The target was a SAM-dependent MTase RsmB/NOP-type domain-containing protein from Sulfolobaceae.

Target sequence: MYNHKFLRLPCSAKLVYKILEIKQSATFQEIKSETGLPDRTIREAIKKLKEEGLIKTGICLDDTRSRVYIISECLKIE

Starting antibody Fv, numbered sequentially along each chain: VH: QVQLKESGPGLVAPSQSLSITCTVSGFSLTRNFVHWVRQPPGKGLEWLGVILNDGLSLYNSALMSRLSINRDNSKSQVFLKLNSLQTDDTAIYYCARAVGLDRDYLDYWGQGTLVTVSA VL: DIQMTQSPASLSASVGETVTITCRASENIQNDLAWYQHKQGKSPQLLVYNANNLYEGVPSRFSGSGSGTQFSLKINSLQPEDFGSYYCQHYKNYPFTFGGGTKLEIK

Structure prediction before any mutation:
């Protein structure tokens, strides 16, 4: 179902990716609320996902300056 | 077939608001992104913002205090609003489609609509 | 924000010549770069995506190359219909900024 790029991700990065696959986009606080992960763990997951080209970033107007993360690659093979 | 068409006011006075409608066909707003780009006279293309398939809008940093992008999925329409117009907001305004995910390039563009901001 | 520096700003060349337009990103954008042609009175048209993939229907005399921070658009054997402006755009992270453009004039 998922390709090797997904399968090689750390567990925390897999979880964050799955949240973004469902939501399309999310802020850091939304990721924290959905995953319950510690902040450092989320930051490391995001760093890995960015390195792999799986997410992009933007700035959301809600609190101004809130960073949003957007899924940028489908890792399902079908 | 994918099409986009902008409809705008033509002439607008400074300090007023600009509203442009992009009407799309051949694709769903819930499965694609719509971007806005403008070109002032004698200048290059300027990216203004995007509305993603989930309805989140992102904006050019320099304009984000004045700019909003919204949509009506049932009418296949995307709306650009730019407040507090100045004469340097005169430009041709385009809407353009991106599929999203790994295809964020703009493959289909509308014909553009000229908006002139003049007293 | 990632900034795109495009050169040259303008260029004159004869039909049949080969020209190269360059674009530099202020940070690594991998291959998240597109090239567009914009002729007076028309909409921009996609030429190249992901740095080096030719869009469907674009003549093979166009080619893109580069990765990371340095990118080029090459036009072999210029034709009269190639005059106009050319823009690069990155899509690594929002905002998706354009280069300043290159105006190509045919002698």
């Amino acid at each position: 179902m998922y390709n090797h790029k997904f399968l090689r991700l750390p567990c925390s990065a897999k979880l964050v990716y799955k949240i973004l696959e469902i939501k399309q986009s999310a802020t850091f606080q939304e990721i924290k609320s959905e995953t319950g992960l510690p902040d450092r763990t989320i930051r490391e997951a995001i760093k890995k996902l960015k390195e792999e080209g799986l997410i992009k970033t933007g700035i959301c107007l809600d609190d101004t300056r809130s960073r949003v993360y957007i899924i940028s690659e489908c890792l399902k093979i079908e | 077939q994918v099409q986009l068409k902008e409809s705008g006011p033509g002439l607008v006075a400074p300090s007023q608001s600009l509203s442009i409608t992009c009407t799309v066909s051949g694709f769903s707003l819930t499965r694609n992104f719509v971007h806005w780009v403008r070109q002032p006279p004698g200048k290059g293309l300027e990216w203004l913002g995007v509305i993603l398939n989930d309805g989140l809008s992102l904006y050019n940093s320099a304009l984000m205090s004045r700019l909003s992008i919204n949509r009506d999925n049932s009418k296949s329409q995307v709306f650009l609003k730019l407040n507090s117009l100045q004469t340097d907001d005169t430009a041709i305004y385009y809407c353009a489609r991106a599929v999203g995910l790994d295809r964020d390039y703009l493959d289909y563009w509308g014909q553009g609509t000229l908006v002139t901001v003049s007293a | 924000d990632i900034q795109m520096t495009q050169s040259p700003a303008s260029l004159s060349a004869s039909v049949g010549e080969t020209v190269t337009i360059t674009c530099r990103a202020s940070e690594n954008i991998q291959n998240d770069l597109a090239w567009y042609q914009h002729k007076q009175g028309k909409s921009p048209q996609l030429l190249v995506y992901n740095a080096n993939n030719l869009y469907e229907g674009v003549p093979s005399r166009f080619s893109g190359s580069g990765s990371g921070t340095q990118f080029s658009l090459k036009i072999n054997s210029l034709q009269p219909e190639d005059f106009g402006s050319y823009y690069c755009q990155h899509y690594k992270n929002y905002p998706f900024t354009f280069g300043g453009g290159t105006k190509l004039e045919i002698k």

All structures and effects on binding were predicted by computer, not measured.

The first variant combined heavy-chain L101I with light-chain Y91G and N93I, and predicted binding was far weaker. Originally, heavy-chain L101 lay against target I71 and S72, while light-chain Y91 and N93 hydrogen-bonded to target K56 and T57, respectively. The variant could not be placed reliably on the target, so the cause remained unclear.

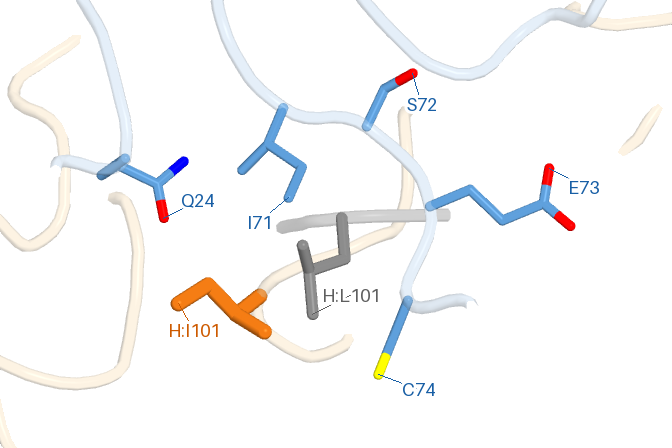
Heavy-chain L101I overlaid on the starting pose near target I71 and S72, with the old side chain gray, the new one orange and target residues blue. Dashes in these pictures mark polar contacts in a single prediction; only those that persist from model to model count as bonds in the text.

Pairing heavy-chain Y59D and D102E was predicted to destabilize the complex severely. Heavy-chain Y59 had rested on target L61, and heavy-chain D102 had shared a backbone hydrogen bond with target S72. A charge may be a poor neighbor for leucine, but there was no dependable structure to check.

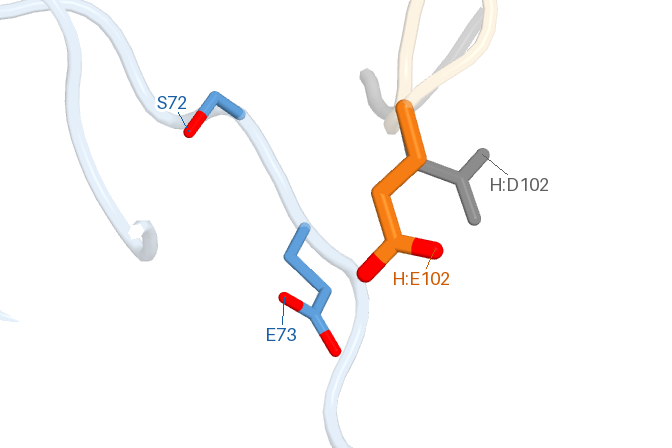
Heavy-chain D102E overlaid on the starting pose beside target S72 and E73.

With heavy-chain N53G, D54N and S57T, predicted affinity increased, and this variant became the baseline. Heavy-chain G53 hydrogen-bonded to target Q24 through its backbone, where asparagine had used its side chain. Heavy-chain N54 kept the aspartate's contacts with target Q24 and S25 and added hydrogen bonds to target Q24 and the K23 backbone. Unlike aspartate, asparagine has a side chain that can donate to a backbone carbonyl, which may have helped. Heavy-chain F33 also settled against target Q24. Heavy-chain position 57 made no lasting contact either way, though no mutation was tested alone.

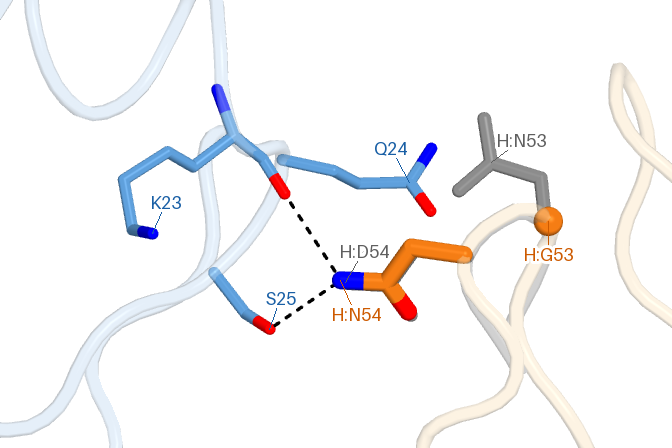
Heavy-chain D54N and N53G with target K23, Q24 and S25.

Heavy-chain Y59D with light-chain Y94H sharply decreased predicted affinity. Light-chain Y94 had paired its backbone with target T57 and leaned on target I70. Smaller, more polar histidine might cover that isoleucine poorly, but the variant had no reliable pose, and Y59D had already been part of one large loss.

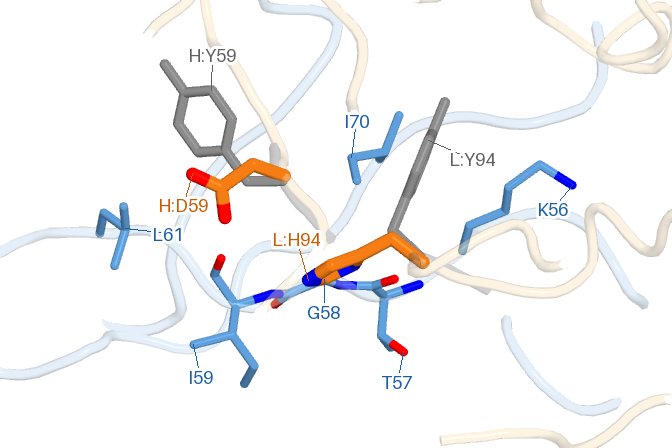
Light-chain Y94H and heavy-chain Y59D overlaid on the baseline pose near target T57, L61 and I70.

Heavy-chain D104E and light-chain Y94R together made predicted binding much weaker. Heavy-chain D104 had formed a salt bridge with target K56. Glutamate kept the charge but lengthened the side chain, while arginine put a charge where an aromatic ring had met target I70. Either might have interfered, and no trustworthy pose emerged to distinguish them.

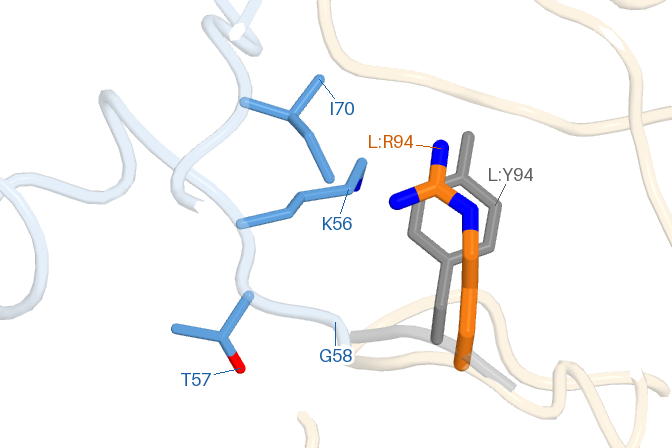
Light-chain Y94R overlaid on the baseline pose near target K56, T57 and I70.

A variant carrying heavy-chain L52I and L101W plus light-chain D32E was predicted to destabilize the complex. Heavy-chain L52 had sat against target I70, which isoleucine only grazed. The tryptophan spread across target E21, I71, E73 and C74, and the longer light-chain acid reached target K56 for a salt bridge. These added contacts did not translate into a better design.

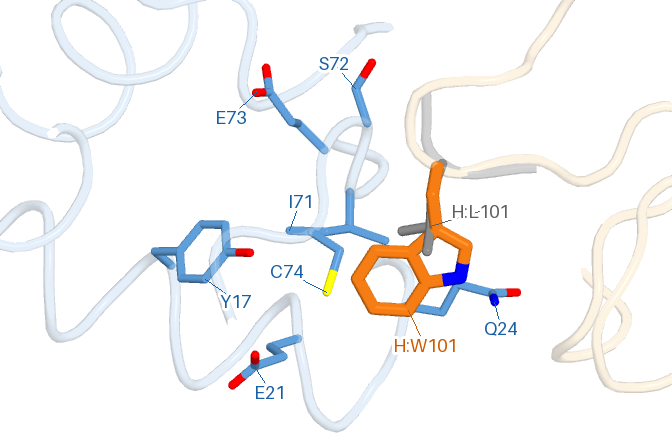
Heavy-chain L101W among target E21, I71, E73 and C74.

Light-chain Y91T alone strengthened predicted binding and joined the baseline. Both residues hydrogen-bonded to target K56 through their backbone, so the differences lay elsewhere. Heavy-chain F33 moved from target Q24 to I70, and heavy-chain T30 gained a backbone hydrogen bond to target Q24. Heavy-chain L101 left target I71 and paired its backbone with target C74, while heavy-chain D102 lost its backbone bond to target S72. The smaller threonine may have let the loops settle differently.

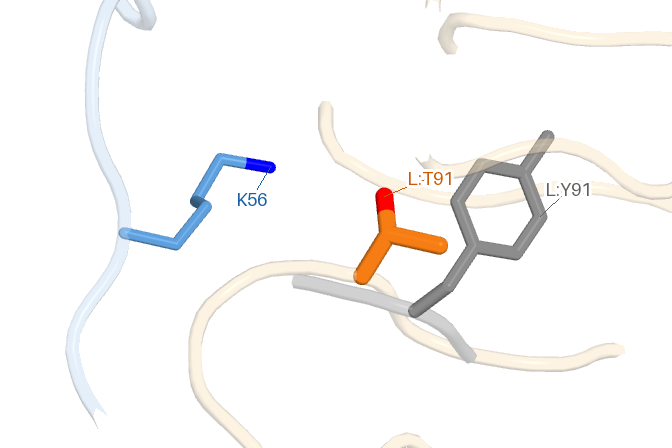
Light-chain Y91T beside target K56.

Combining heavy-chain F33N and L58A with the light-chain reversion T91Y decreased predicted affinity steeply. Heavy-chain F33 had covered target I70, and heavy-chain L58 had touched target C60. Shrinking two hydrophobic side chains while undoing a favorable mutation could all have contributed, though the variant's position on the target was too uncertain to tell.

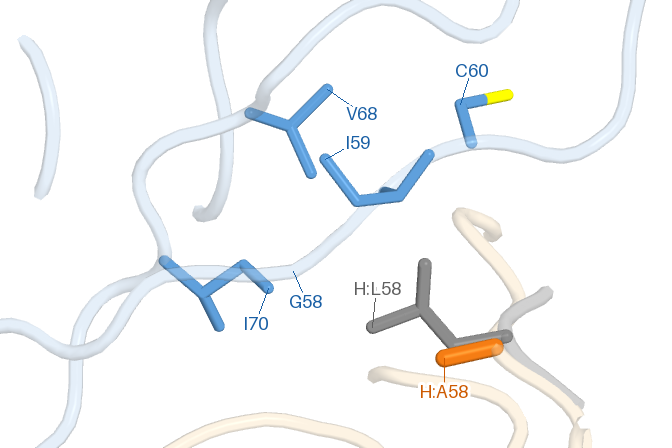
Heavy-chain L58A overlaid on the baseline pose near target C60, V68 and I70.

Heavy-chain D104Y with light-chain Q30H and K92W gave weaker predicted binding. The tyrosine lay against target K56, I71 and S72 but could not keep the aspartate's salt bridge to that lysine, which paired with light-chain D32 instead. Light-chain W92 engaged target K50, while light-chain H30 lost the glutamine's faint contacts. Losing the heavy-chain acid may have outweighed the new packing.

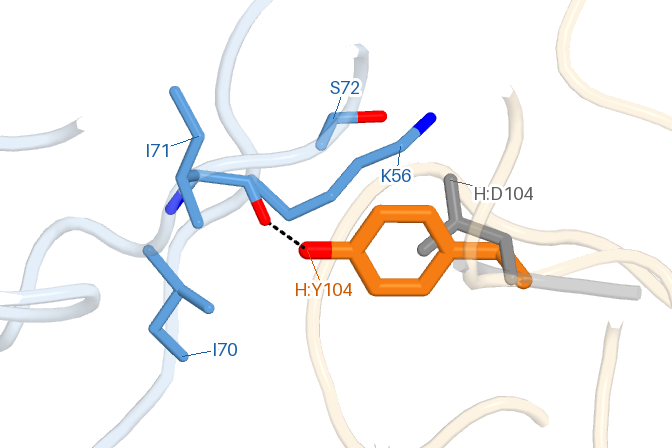
Heavy-chain D104Y with target K56, I71 and S72.

On its own, light-chain D32E left predicted affinity essentially unchanged and was not kept. Aspartate had scarcely reached target K56, whereas glutamate formed a salt bridge. With heavy-chain D104 already paired to that lysine, another acid perhaps had little to add.

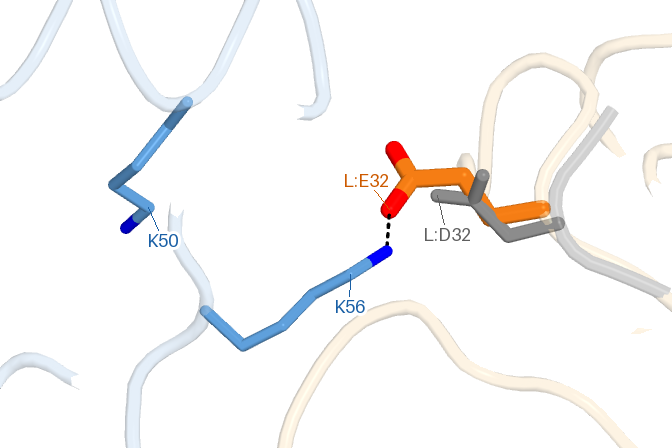
Light-chain D32E near target K50 and K56.

The charge reversal heavy-chain D104K was predicted to destabilize the complex. It removed the salt bridge to target K56 and a hydrogen bond to target S72, and left two positive charges close together. New salt bridges, from heavy-chain K104 to target E73 and from light-chain D32 to target K56, apparently did not compensate.

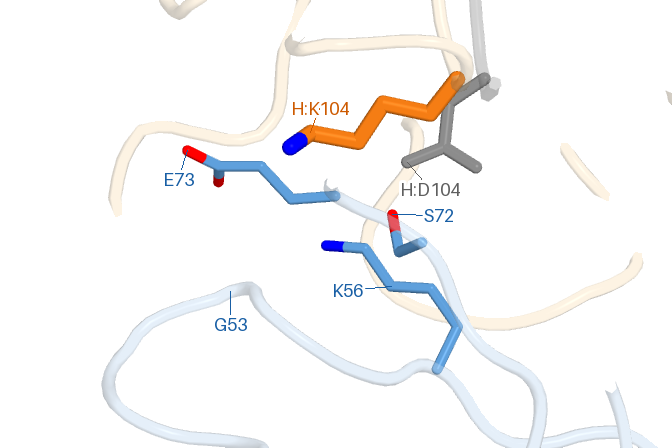
Heavy-chain D104K with target K56, S72 and E73.

When heavy-chain Y59H was combined with light-chain D32E and Y94E, predicted binding became far weaker. Light-chain Y94 had been nestled against target K56, T57 and I70, while heavy-chain Y59 only brushed target L61. No credible pose was found. Every replacement of light-chain Y94 had now accompanied a large loss, suggesting that its ring mattered, although it was never mutated alone.

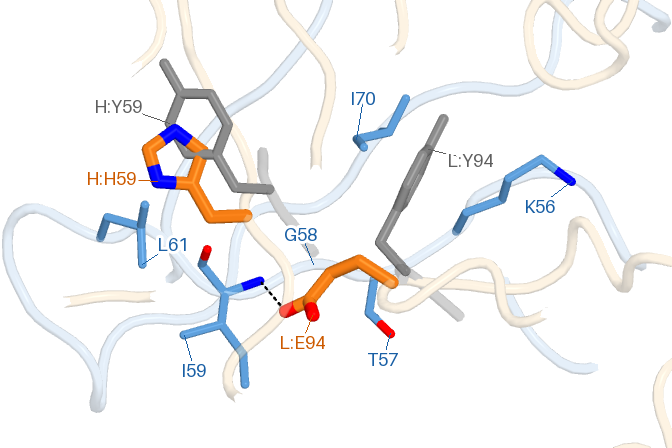
Light-chain Y94E and heavy-chain Y59H overlaid on the baseline pose near target K56, T57, L61 and I70.

Heavy-chain L52I and L101W, this time as a pair, were predicted to stabilize the complex and entered the baseline. Heavy-chain position 52 switched from target I70 to Q24, and the tryptophan kept the leucine's backbone bond to target C74. Nearby, heavy-chain L58 took up target I70, heavy-chain F33 added target I71, and heavy-chain D102 hydrogen-bonded to target S72, although light-chain N93 lost a bond to target T57. The earlier variant with this pair had included light-chain D32E and lacked light-chain Y91T, so the benefit seemed to depend on the surrounding residues.

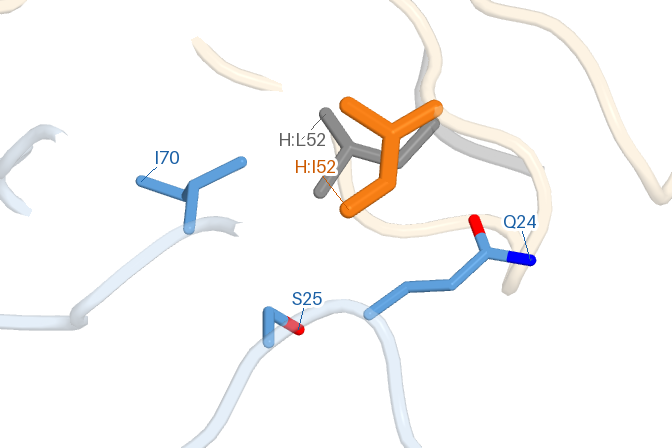
Heavy-chain L52I with target Q24, S25 and I70.

Predicted affinity for a variant with heavy-chain F33V and G100T plus light-chain T91V decreased greatly. Heavy-chain V33 lost the phenylalanine's hold on target I70 and I71. Heavy-chain position 100 still only skimmed target C74, and light-chain V91 kept the backbone bond to target K56. The missing ring was therefore the most visible explanation, though not an isolated one.

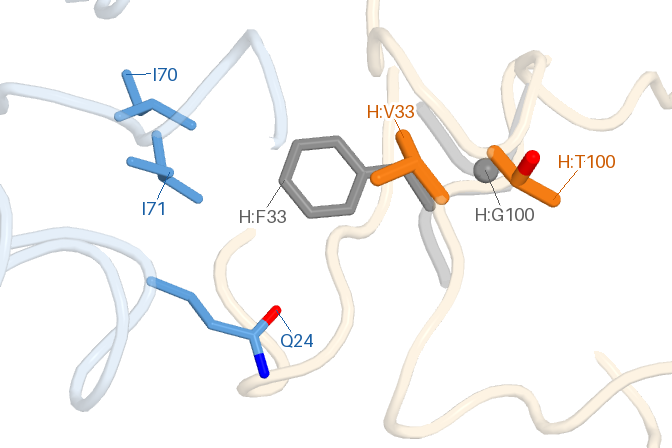
Heavy-chain F33V and G100T near target Q24, I70 and I71.

Light-chain D32Y made little difference to predicted binding, and the baseline stayed as it was. The aspartate, which by now formed a salt bridge with target K56, gave way to a tyrosine that hydrogen-bonded to the backbones of target E51 and G53. The two arrangements appeared to be a roughly even trade.

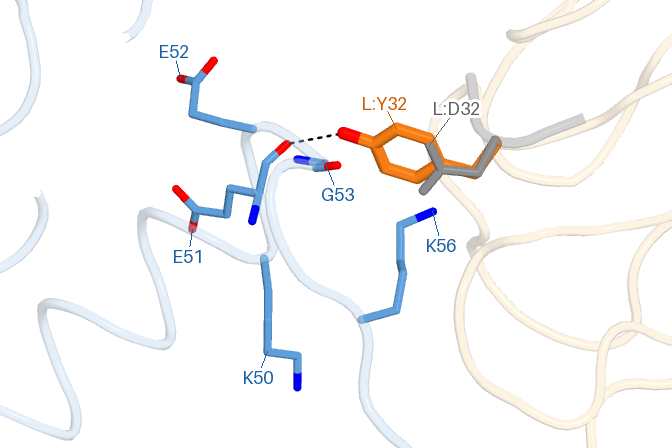
Light-chain D32Y with target E51, G53 and K56.

Together, heavy-chain F33L, Y59R and R103T were predicted to destabilize the complex substantially. Leucine, like valine before it, failed to keep the ring's contacts with target I70 and I71. Threonine gave up the backbone pairing of heavy-chain R103 with target S72, and heavy-chain D102 lost its bond to the same serine. These losses probably outweighed the contacts that heavy-chain R59 made with target L61.

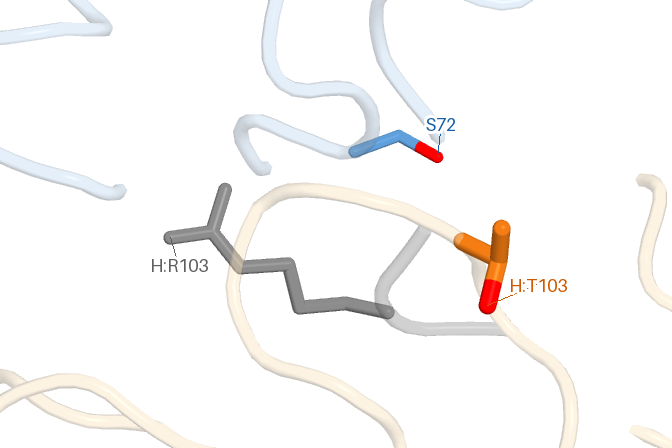
Heavy-chain R103T beside target S72, with the baseline binder overlaid on the variant's pose.

Heavy-chain L58D decreased predicted affinity. The aspartate hydrogen-bonded to the backbone of target I59 but abandoned the leucine's packing against target I70, and heavy-chain M64 lost touch with target L61. A charged group was likely a poor substitute on this hydrophobic surface.

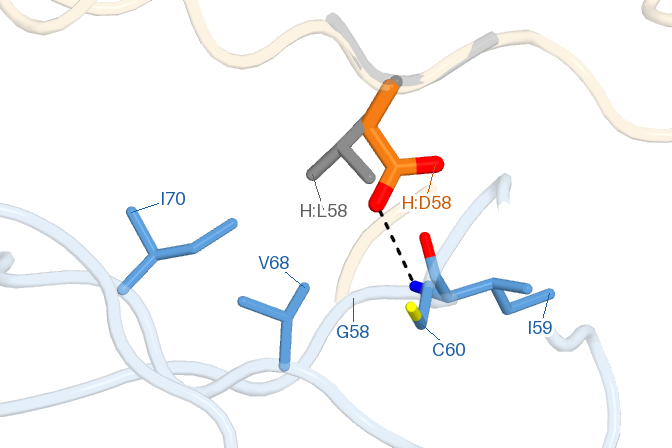
Heavy-chain L58D near target I59, C60, V68 and I70.

The best design carried heavy-chain L52I, N53G, D54N, S57T and L101W with light-chain Y91T, and its predicted binding was far stronger than that of the starting antibody.

Final sequence: VH: QVQLKESGPGLVAPSQSLSITCTVSGFSLTRNFVHWVRQPPGKGLEWLGVIIGNGLTLYNSALMSRLSINRDNSKSQVFLKLNSLQTDDTAIYYCARAVGWDRDYLDYWGQGTLVTVSA VL: DIQMTQSPASLSASVGETVTITCRASENIQNDLAWYQHKQGKSPQLLVYNANNLYEGVPSRFSGSGSGTQFSLKINSLQPEDFGSYYCQHTKNYPFTFGGGTKLEIK

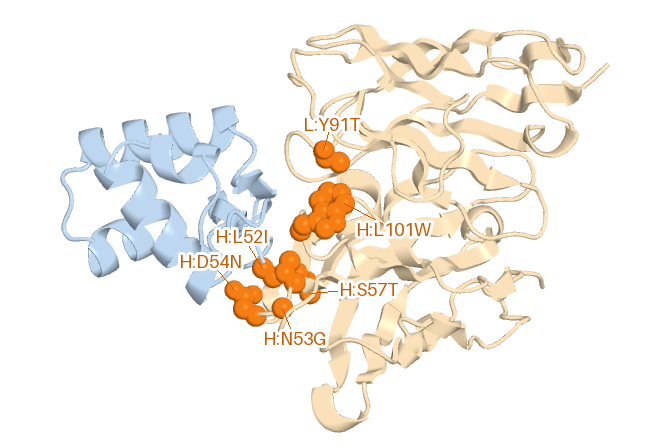
The final complex, with the target pale blue, the binder pale orange and side chains that differ from the start shown as orange spheres.

For this target, the predictions favored hydrophobic cover over I70 and I71, supplied by aromatic rings at heavy-chain 33 and light-chain 94 and a leucine at heavy-chain 58. Target K56 was best served by aspartate at heavy-chain 104 and a backbone hydrogen bond from light-chain 91, where threonine outperformed tyrosine. Light-chain 32 was more permissive, accepting either acid or tyrosine.

The target's loops favored hydrogen bonds, many involving backbone atoms. Heavy-chain G53 and N54 met target K23 to S25, while heavy-chain W101 and R103 paired with target C74 and S72, respectively. That tryptophan helped in company with heavy-chain I52, and only in one of the two backgrounds tried.

The predictions argued against a positive charge at heavy-chain 104 or an acid at heavy-chain 58. Less directly, because those mutations came in groups, they also argued against removing the ring of heavy-chain F33 or light-chain Y94, or trading the salt bridge of heavy-chain D104 for extra packing.